# Tuning a minibinder against a Rhodoplanes serenus VRR-NUC protein

The target is a VRR-NUC domain-containing protein from Rhodoplanes serenus. The site comprises an exposed β-strand, its adjoining loops and the helices beside it. All structures and outcomes here come from computation, and none has been measured at the bench.

Target sequence: MTARRSAMSETTMQQHVVKLLEAYGRPDIEWHHVPNGEHRAPRTAGRLKTLGTHAGVADLMLTIDGRSYAVELKTVTGRQSAAQQRWQERFERAGGLYFVARGLDQAIAVLTGIGAFRAGITIISAPDGSGVRTRLGAEAPAATRSPRAAGVPA

Starting 65-residue minibinder: MRHVLLVYEKASPAIPKDFKKQMTKYLKENDASDKEIKKYAKKLKKKLQKKYKQNFPVEVVIMYD

Co-folded model of the target and the binder:
């Protein structure tokens, strides 16, 4: 019959993250969206590759207090592609801090933890009651990195 | 589906925790419209400010799937 698309899409999530950063973001940080995963004509894709476009770059890049952050936005069930995993590895080796956020709540938590929002602002979700497993279910597997970056580990 | 975000500036932990708990219960028990959610949040804000004798300038932001 019909499979409902009840989960927030990556595009919609990105739009909401942008609205939150515009409304509550620190004025002294840089952030931008990296357009990935869009269909491109082969000629355009080839040209961008010669200009240094890399596969798997995270959806959101931020510079905060001299540190480089990458935030990969995923649906609640989404997974990194192989290209994204390879890029994460290169980014972290270069000294960047990489996070995966599955769903809007994790995206807010990551952005809060890395200091993207103005001081004194707290954004919390009243958990929607739509899922019976809205509690502390499966967590991100890797160990949490810096206490200052109290975001969700990748 | 929608996400109800509670945005507030620095407050003692007790009042936002209580606010979130009651807002969560309300959302779970009611199929409320955006207008009804904002109206309830306004009433709850007044109730908890009186209970804790503390200002709590909370903003409710609603975002959709």
């Amino acid at each position: 019959m019909t499979a409902r698309r009840s989960a927030m899409s990556e595009t919609t999530m990105q739009q909401h993250v942008v609205k939150l950063l515009e409304a509550y973001g620190r004025p002294d940080i840089e952030w931008h969206h990296v357009p990935n995963g869009e269909h491109r004509a082969p000629r355009t894709a080839g040209r961008l590759k010669t200009l240094g476009t890399h596969a798997g770059v995270a959806d959101l890049m931020l510079t905060i207090d001299g540190r480089s952050y990458a935030v990969e936005l995923k649906t609640v069930t989404g997974r990194q592609s192989a290209a994204q995993q390879r890029w994460q590895e290169r980014f972290e080796r270069a000294g960047g801090l990489y996070f995966v956020a599955r769903g809007l709540d994790q995206a807010i938590a990551v952005l809060t933890g890395i200091g993207a929002f103005r001081a004194g602002i707290t954004i919390i979700s009243a958990p929607d009651g739509s899922g019976v497993r809205t509690r502390l279910g499966a967590e991100a597997p890797a160990a949490t990195r810096s206490p200052r970056a109290a975001g969700v580990p990748a | 589906m929608r996400h109800v975000l509670l945005v507030y500036e620095k407050a003692s932990p007790a009042i936002p925790k209580d606010f979130k708990k009651q807002m969560t219960k309300y959302l779970k028990e009611n199929d409320a419209s955006d207008k009804e959610i904002k109206k309830y949040a306004k009433k709850l804000k007044k109730k908890l400010q009186k209970k804790y004798k503390q200002n709590f300038p909370v903003e409710v932001v609603i975002m959709y799937d």

The binder's first strand pairs with the target backbone at Thr122, Ile124 and Ala126, while its second strand lies against the target helix bearing His16, Leu20 and Tyr24. Each mutant is made from, and compared with, the best design so far, which I call the template.

## The paired strand and the neighboring helix

The first mutant is Val7Tyr, and the predicted verdict is a severely impaired binder. Val7, on the first strand, nestles against target Tyr24 and Ile123. With tyrosine there, the binder cannot be placed reliably, perhaps because the ring is too big for that space.

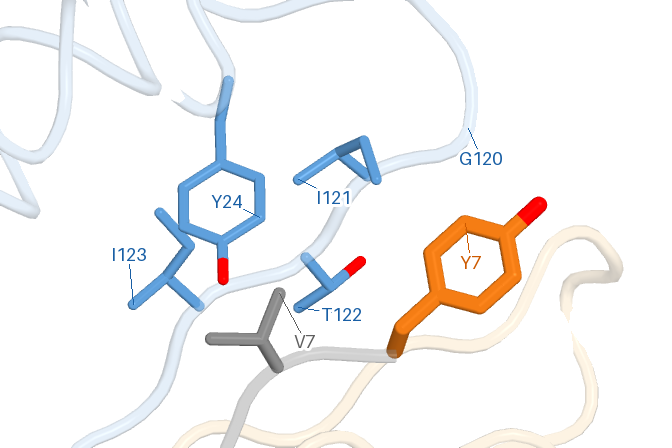
Val7Tyr laid onto the earlier pose near target Tyr24 and Ile123, with the old side chain gray, the new one orange and target residues blue. Here and below, any dashes link polar atoms that lie close in one sampled model; the discussion ignores those that don't recur across predictions.

Thr24Val, in the binder's first helix, seems inconsequential for predicted binding. Threonine touches target Pro127, whereas the similarly sized valine touches Ala126, so the hydroxyl appears dispensable. The template keeps threonine.

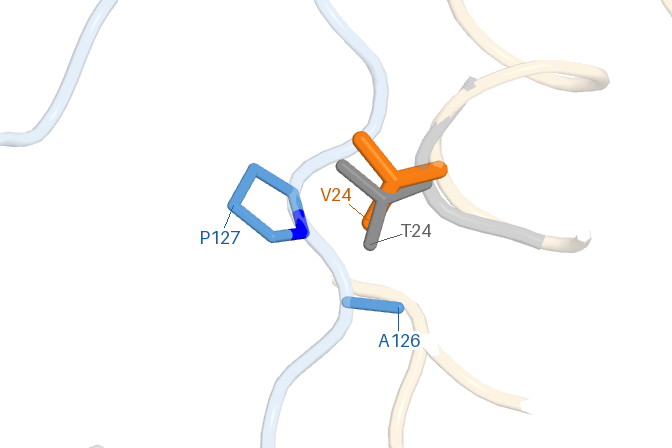
Thr24Val beside target Ala126 and Pro127.

The Leu6Tyr mutant is expected to bind about as well as the template. Both residues form a backbone hydrogen bond with target Ile124 and rest against Ile124 and Ala126, suggesting that this face of the strand has room for a ring. Binder Val7 also reaches target Ile121, but the change is not kept.

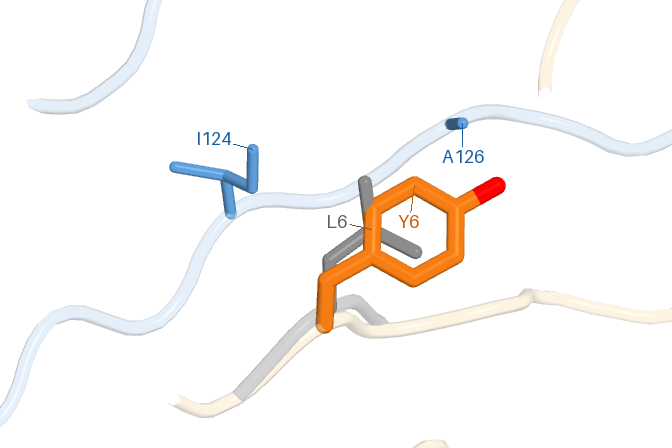
Leu6Tyr beside target Ile124 and Ala126.

## Contacts with the target's helices and N-terminal loop

Met63Asn is predicted to show far weaker binding than the template. Met63, on the second strand, lies across target His16 and Leu20, and the mutant has no dependable docked position. A short, polar amide is probably a poor substitute for methionine's flexible, greasy chain.

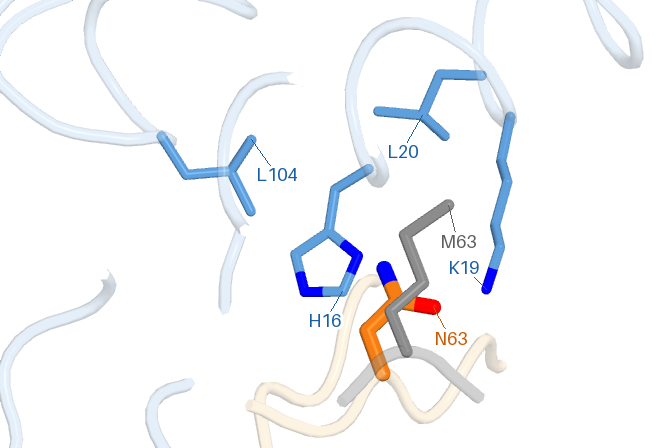
Met63Asn with target His16 and Leu20.

The binder with His3Gln comes out as a weaker predicted hit. His3, early in the first strand, leans on target Met8 and Leu104. Glutamine instead hydrogen-bonds to target Asp105, and binder Asp65 also loses Met8. The new bond apparently does not repay the lost packing.

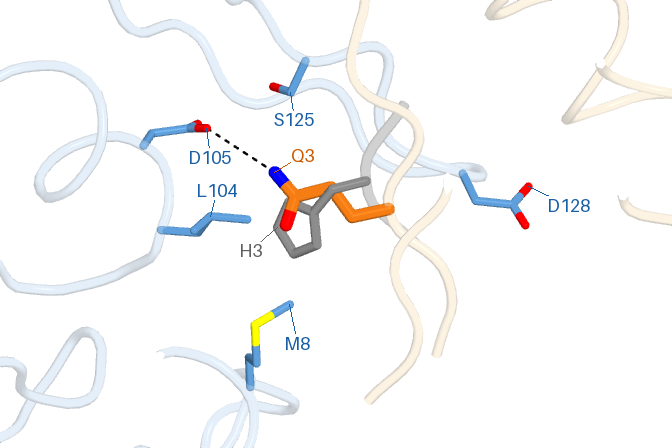
His3Gln among target Met8, Leu104 and Asp105.

For Asp65Arg, the predicted call is reduced binding. The binder's C-terminal aspartate sits against target Ser6 and Met8, while arginine meets target Arg5 instead. Losing those contacts and bringing two positive charges together may both contribute. The starting design remains the template.

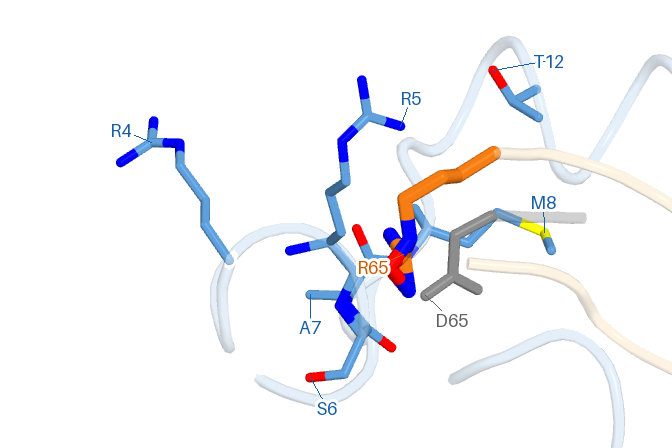
Asp65Arg near target Arg5, Ser6 and Met8.

## The binder's first helix

With Pro16Ile, the computed verdict is an improved binder. Pro16 has no consistent contact with the target, whereas isoleucine reaches target Thr122. Binder Glu9 gains a contact with target Ile121, although binder Leu6 loses its packing against Ile124. The branched side chain plausibly helps the helix cover the target strand. This mutant becomes the template.

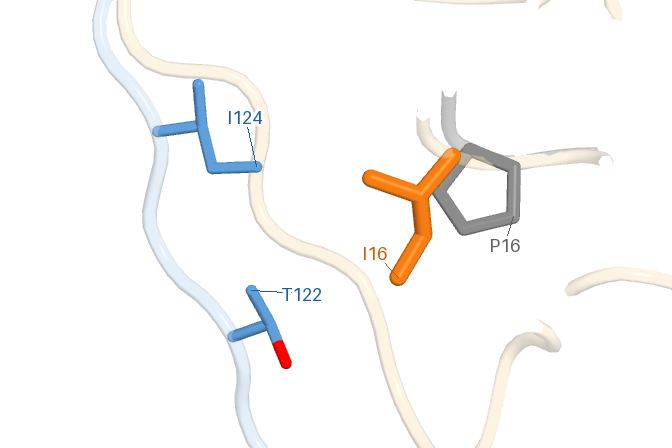
Pro16Ile near target Thr122 and Ile124, with the old binder laid onto the new pose.

Placed in this template, Leu27Ser seems strongly unfavorable to predicted binding. Leucine rests on target Ala126, while serine only grazes Pro127. Lost hydrophobic contact may be part of the cost in this sequence context, and the change is dropped.

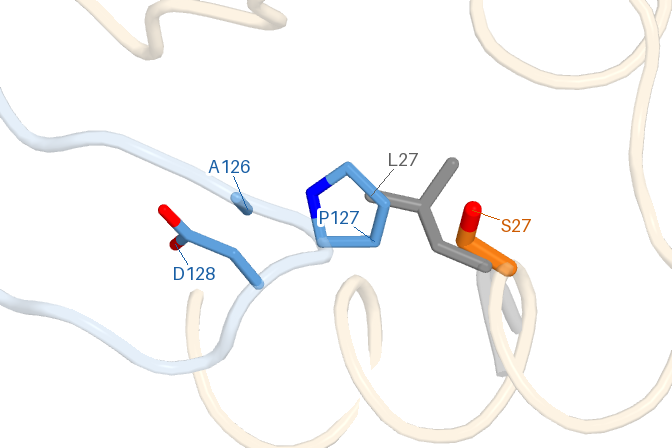
Leu27Ser beside target Ala126, Pro127 and Asp128.

## Along the target strand and its flanking loops

The double mutant Leu5Val with Thr24Ile is expected to bind much less tightly than the template. Binder Leu5 fills a pocket formed by target Leu20, Ile108, Ile123 and Ser125, of which valine retains only Ile123. Binder residue 24 moves from target Pro127 to Ile124.

The whole binder shifts as well. Its Val4 and Leu6 lose their backbone hydrogen bonds, while its Met1 and Arg2 form new ones to target Asp128 and Ala126, respectively. An underfilled pocket could explain the slip, but neither change is tested alone.

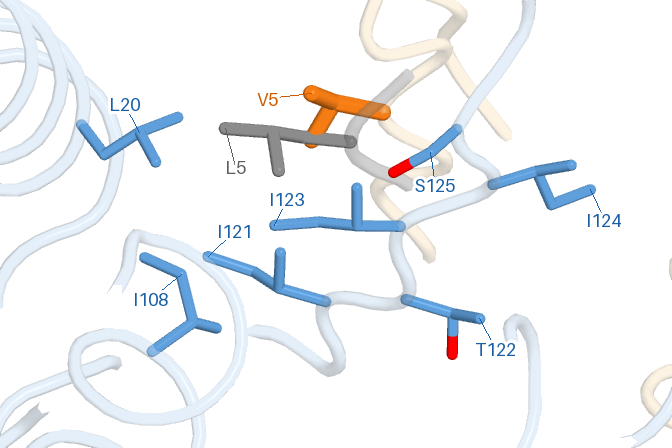
Leu5Val among target Leu20, Ile108, Ile123 and Ser125.

Leu5Gln is predicted to show much weaker binding than the template. Leucine's pocket contacts give way to a complex with no trustworthy arrangement. Glutamine has enough length, so the likely problem is burying a polar amide among mostly hydrophobic residues. Leu5 stays.

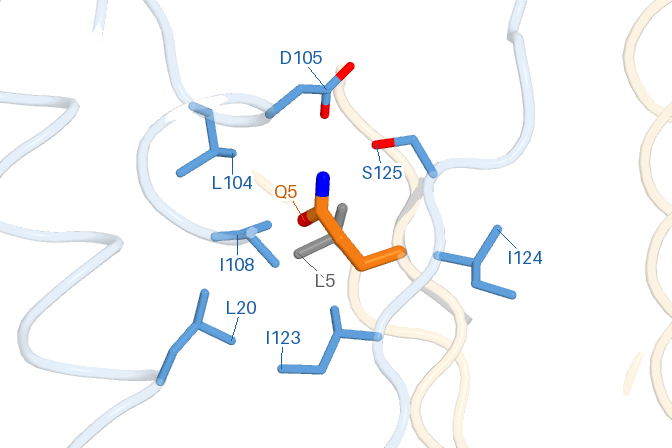
Leu5Gln laid onto the earlier pose, with target Leu20, Ile108 and Ile123.

The binder with Lys10Gln is a comparable predicted hit. This loop residue hydrogen-bonds to target Gly120 through the backbone, which glutamine does too. Binder Val61 picks up target Tyr24 without evident benefit, and the template is unchanged.

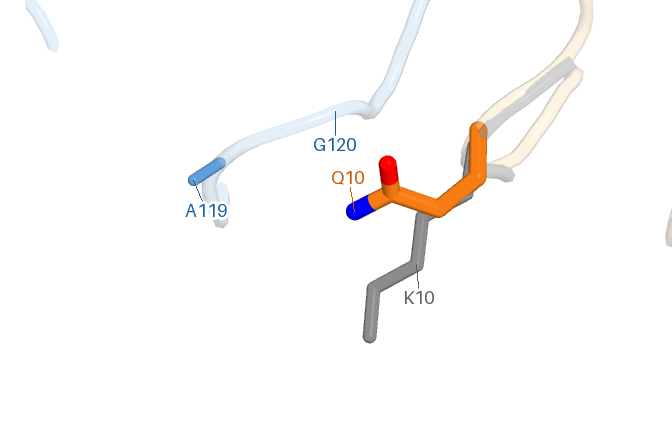
Lys10Gln beside target Ala119 and Gly120.

For Leu27Ser together with Pro57Gly, the predicted call is enhanced binding. Ser27 again gives up target Ala126 and only brushes Pro127 and Asp128. Position 57, on the binder's second strand, makes no lasting target contact as either residue, while binder Val61 gains target Tyr24.

Since Leu27Ser alone fares so badly in the same template, Pro57Gly makes the difference when serine is present. Replacing a rigid proline may let the strand settle differently, but the contacts do not really explain the reversal, and Pro57Gly is not tested alone. Both changes enter the template.

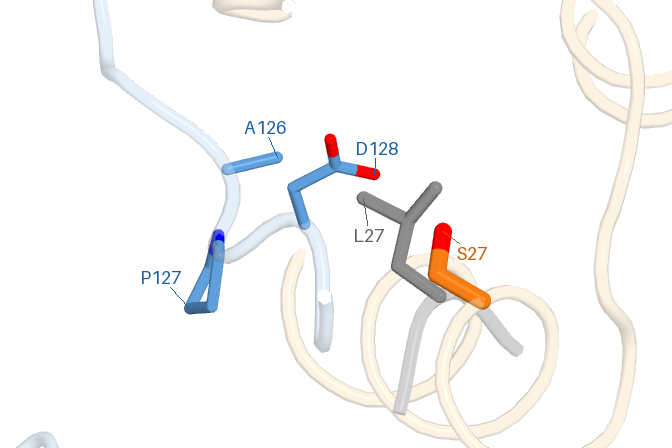
Leu27Ser in the double mutant, near target Ala126, Pro127 and Asp128.

For Val4Ile, the computed verdict is an equivalent binder. This first-strand position keeps its backbone hydrogen bond and packing with target Ala126, and the larger side chain also reaches Asp128. Extra hydrocarbon against a charged loop residue presumably offers little, so Val4 stays.

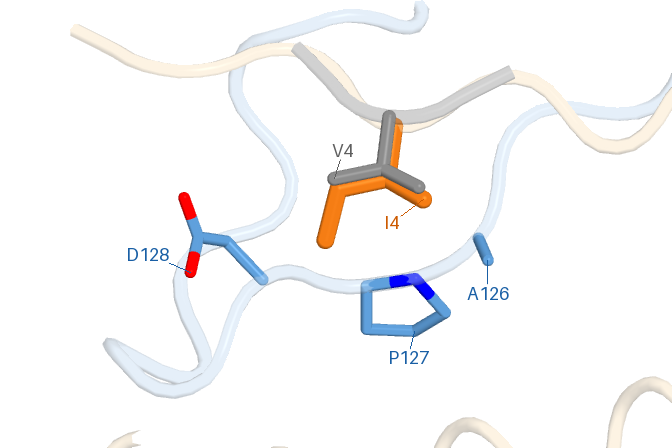
Val4Ile beside target Ala126 and Asp128.

## Polar groups on the binder's two strands

Combining Arg2Met and Tyr64Leu seems unfavorable to predicted binding. Binder Arg2 forms a salt bridge with target Asp128, whereas neutral methionine only skims target Val132 and Arg133. Binder residue 64 keeps its backbone hydrogen bond to target His16.

The binder also shifts. Its Val4 gains target Val132, but its Leu6, Val7 and Thr24 lose target Ala126, Ile121 and Pro127, respectively. The missing salt bridge is a reasonable suspect, although the effects of the two changes cannot be separated. Neither is kept.

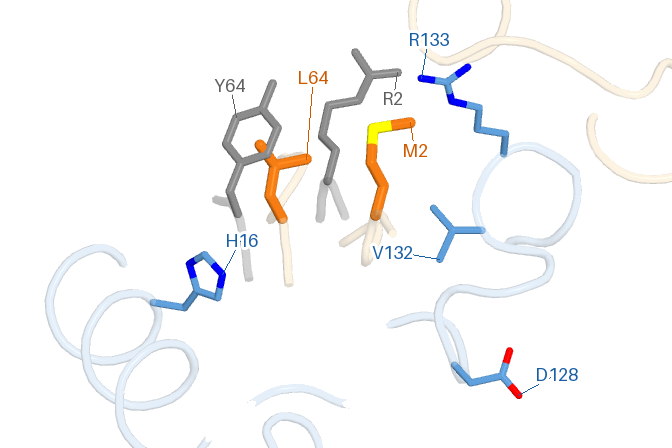
Arg2Met and Tyr64Leu with target His16, Asp128, Val132 and Arg133.

The Tyr8Phe mutant is expected to bind more tightly than the template. This first-strand residue retains its backbone hydrogen bond to target Thr122 and its contact with Ile124, though it no longer rests against Thr122. Binder Leu6 and Ile16 now also meet Ile124, and binder Val4 reaches target Asp128. Removing the hydroxyl may allow a snugger hydrophobic cluster around Ile124. The change is carried forward.

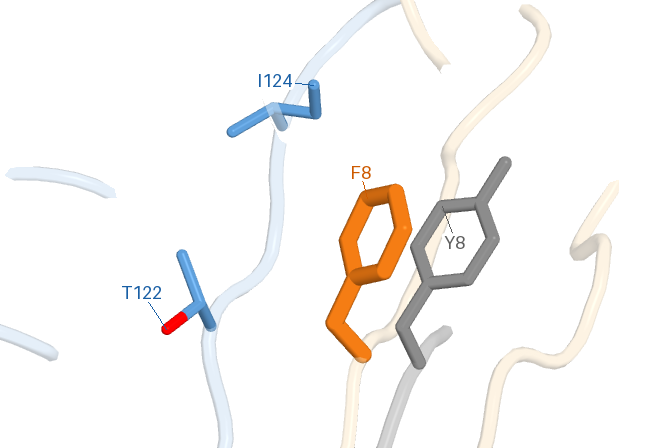
Tyr8Phe beside target Thr122 and Ile124.

Glu59Leu is predicted to show far weaker binding than the template. Glu59, on the second strand, hydrogen-bonds to target Tyr24, while leucine cannot form that bond and hardly reaches the tyrosine. Binder Val61 also loses Tyr24, and binder Val7 loses target Ile121, suggesting that the bond helps seat the surrounding interface. Glu59 stays.

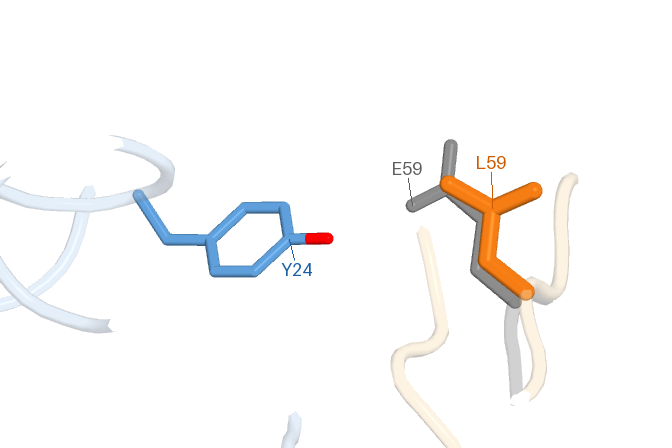
Glu59Leu beside target Tyr24.

## The whole interface

The best design overall carries Tyr8Phe, Pro16Ile, Leu27Ser and Pro57Gly. It is predicted to bind far better than the starting design, and its interface is modelled with confidence.

Final sequence: MRHVLLVFEKASPAIIKDFKKQMTKYSKENDASDKEIKKYAKKLKKKLQKKYKQNFGVEVVIMYD

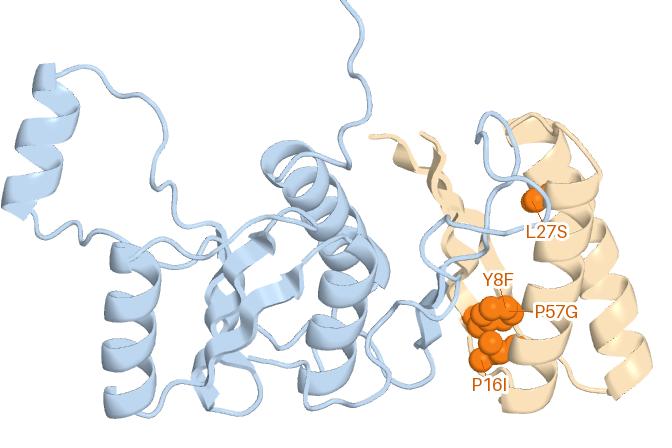
The final complex, with the target pale blue, the binder pale orange and side chains that differ from the start shown as orange spheres.

The predictions favor a binder strand that pairs with the target backbone from Gly120 to Ala126, with well-fitted hydrophobic residues on both faces. Toward the target helices, that means leucine at binder position 5 and a compact valine at 7, supported by methionine at 63. On the other face, it means phenylalanine at 8 and isoleucine at 16 around target Ile124.

Among polar residues, they favor binder Glu59 for its bond to target Tyr24, binder His3 and Asp65 near target Met8 and, less certainly, binder Arg2 opposite target Asp128. Binder positions 4, 6, 10 and 24 tolerate the single changes tried, while Ser27 is favored only alongside Gly57. The predictions argue against a bulky ring at 7, polar amides at 5 or 63, arginine at 65, and trading the hydrogen bond at 59 for a hydrophobic side chain.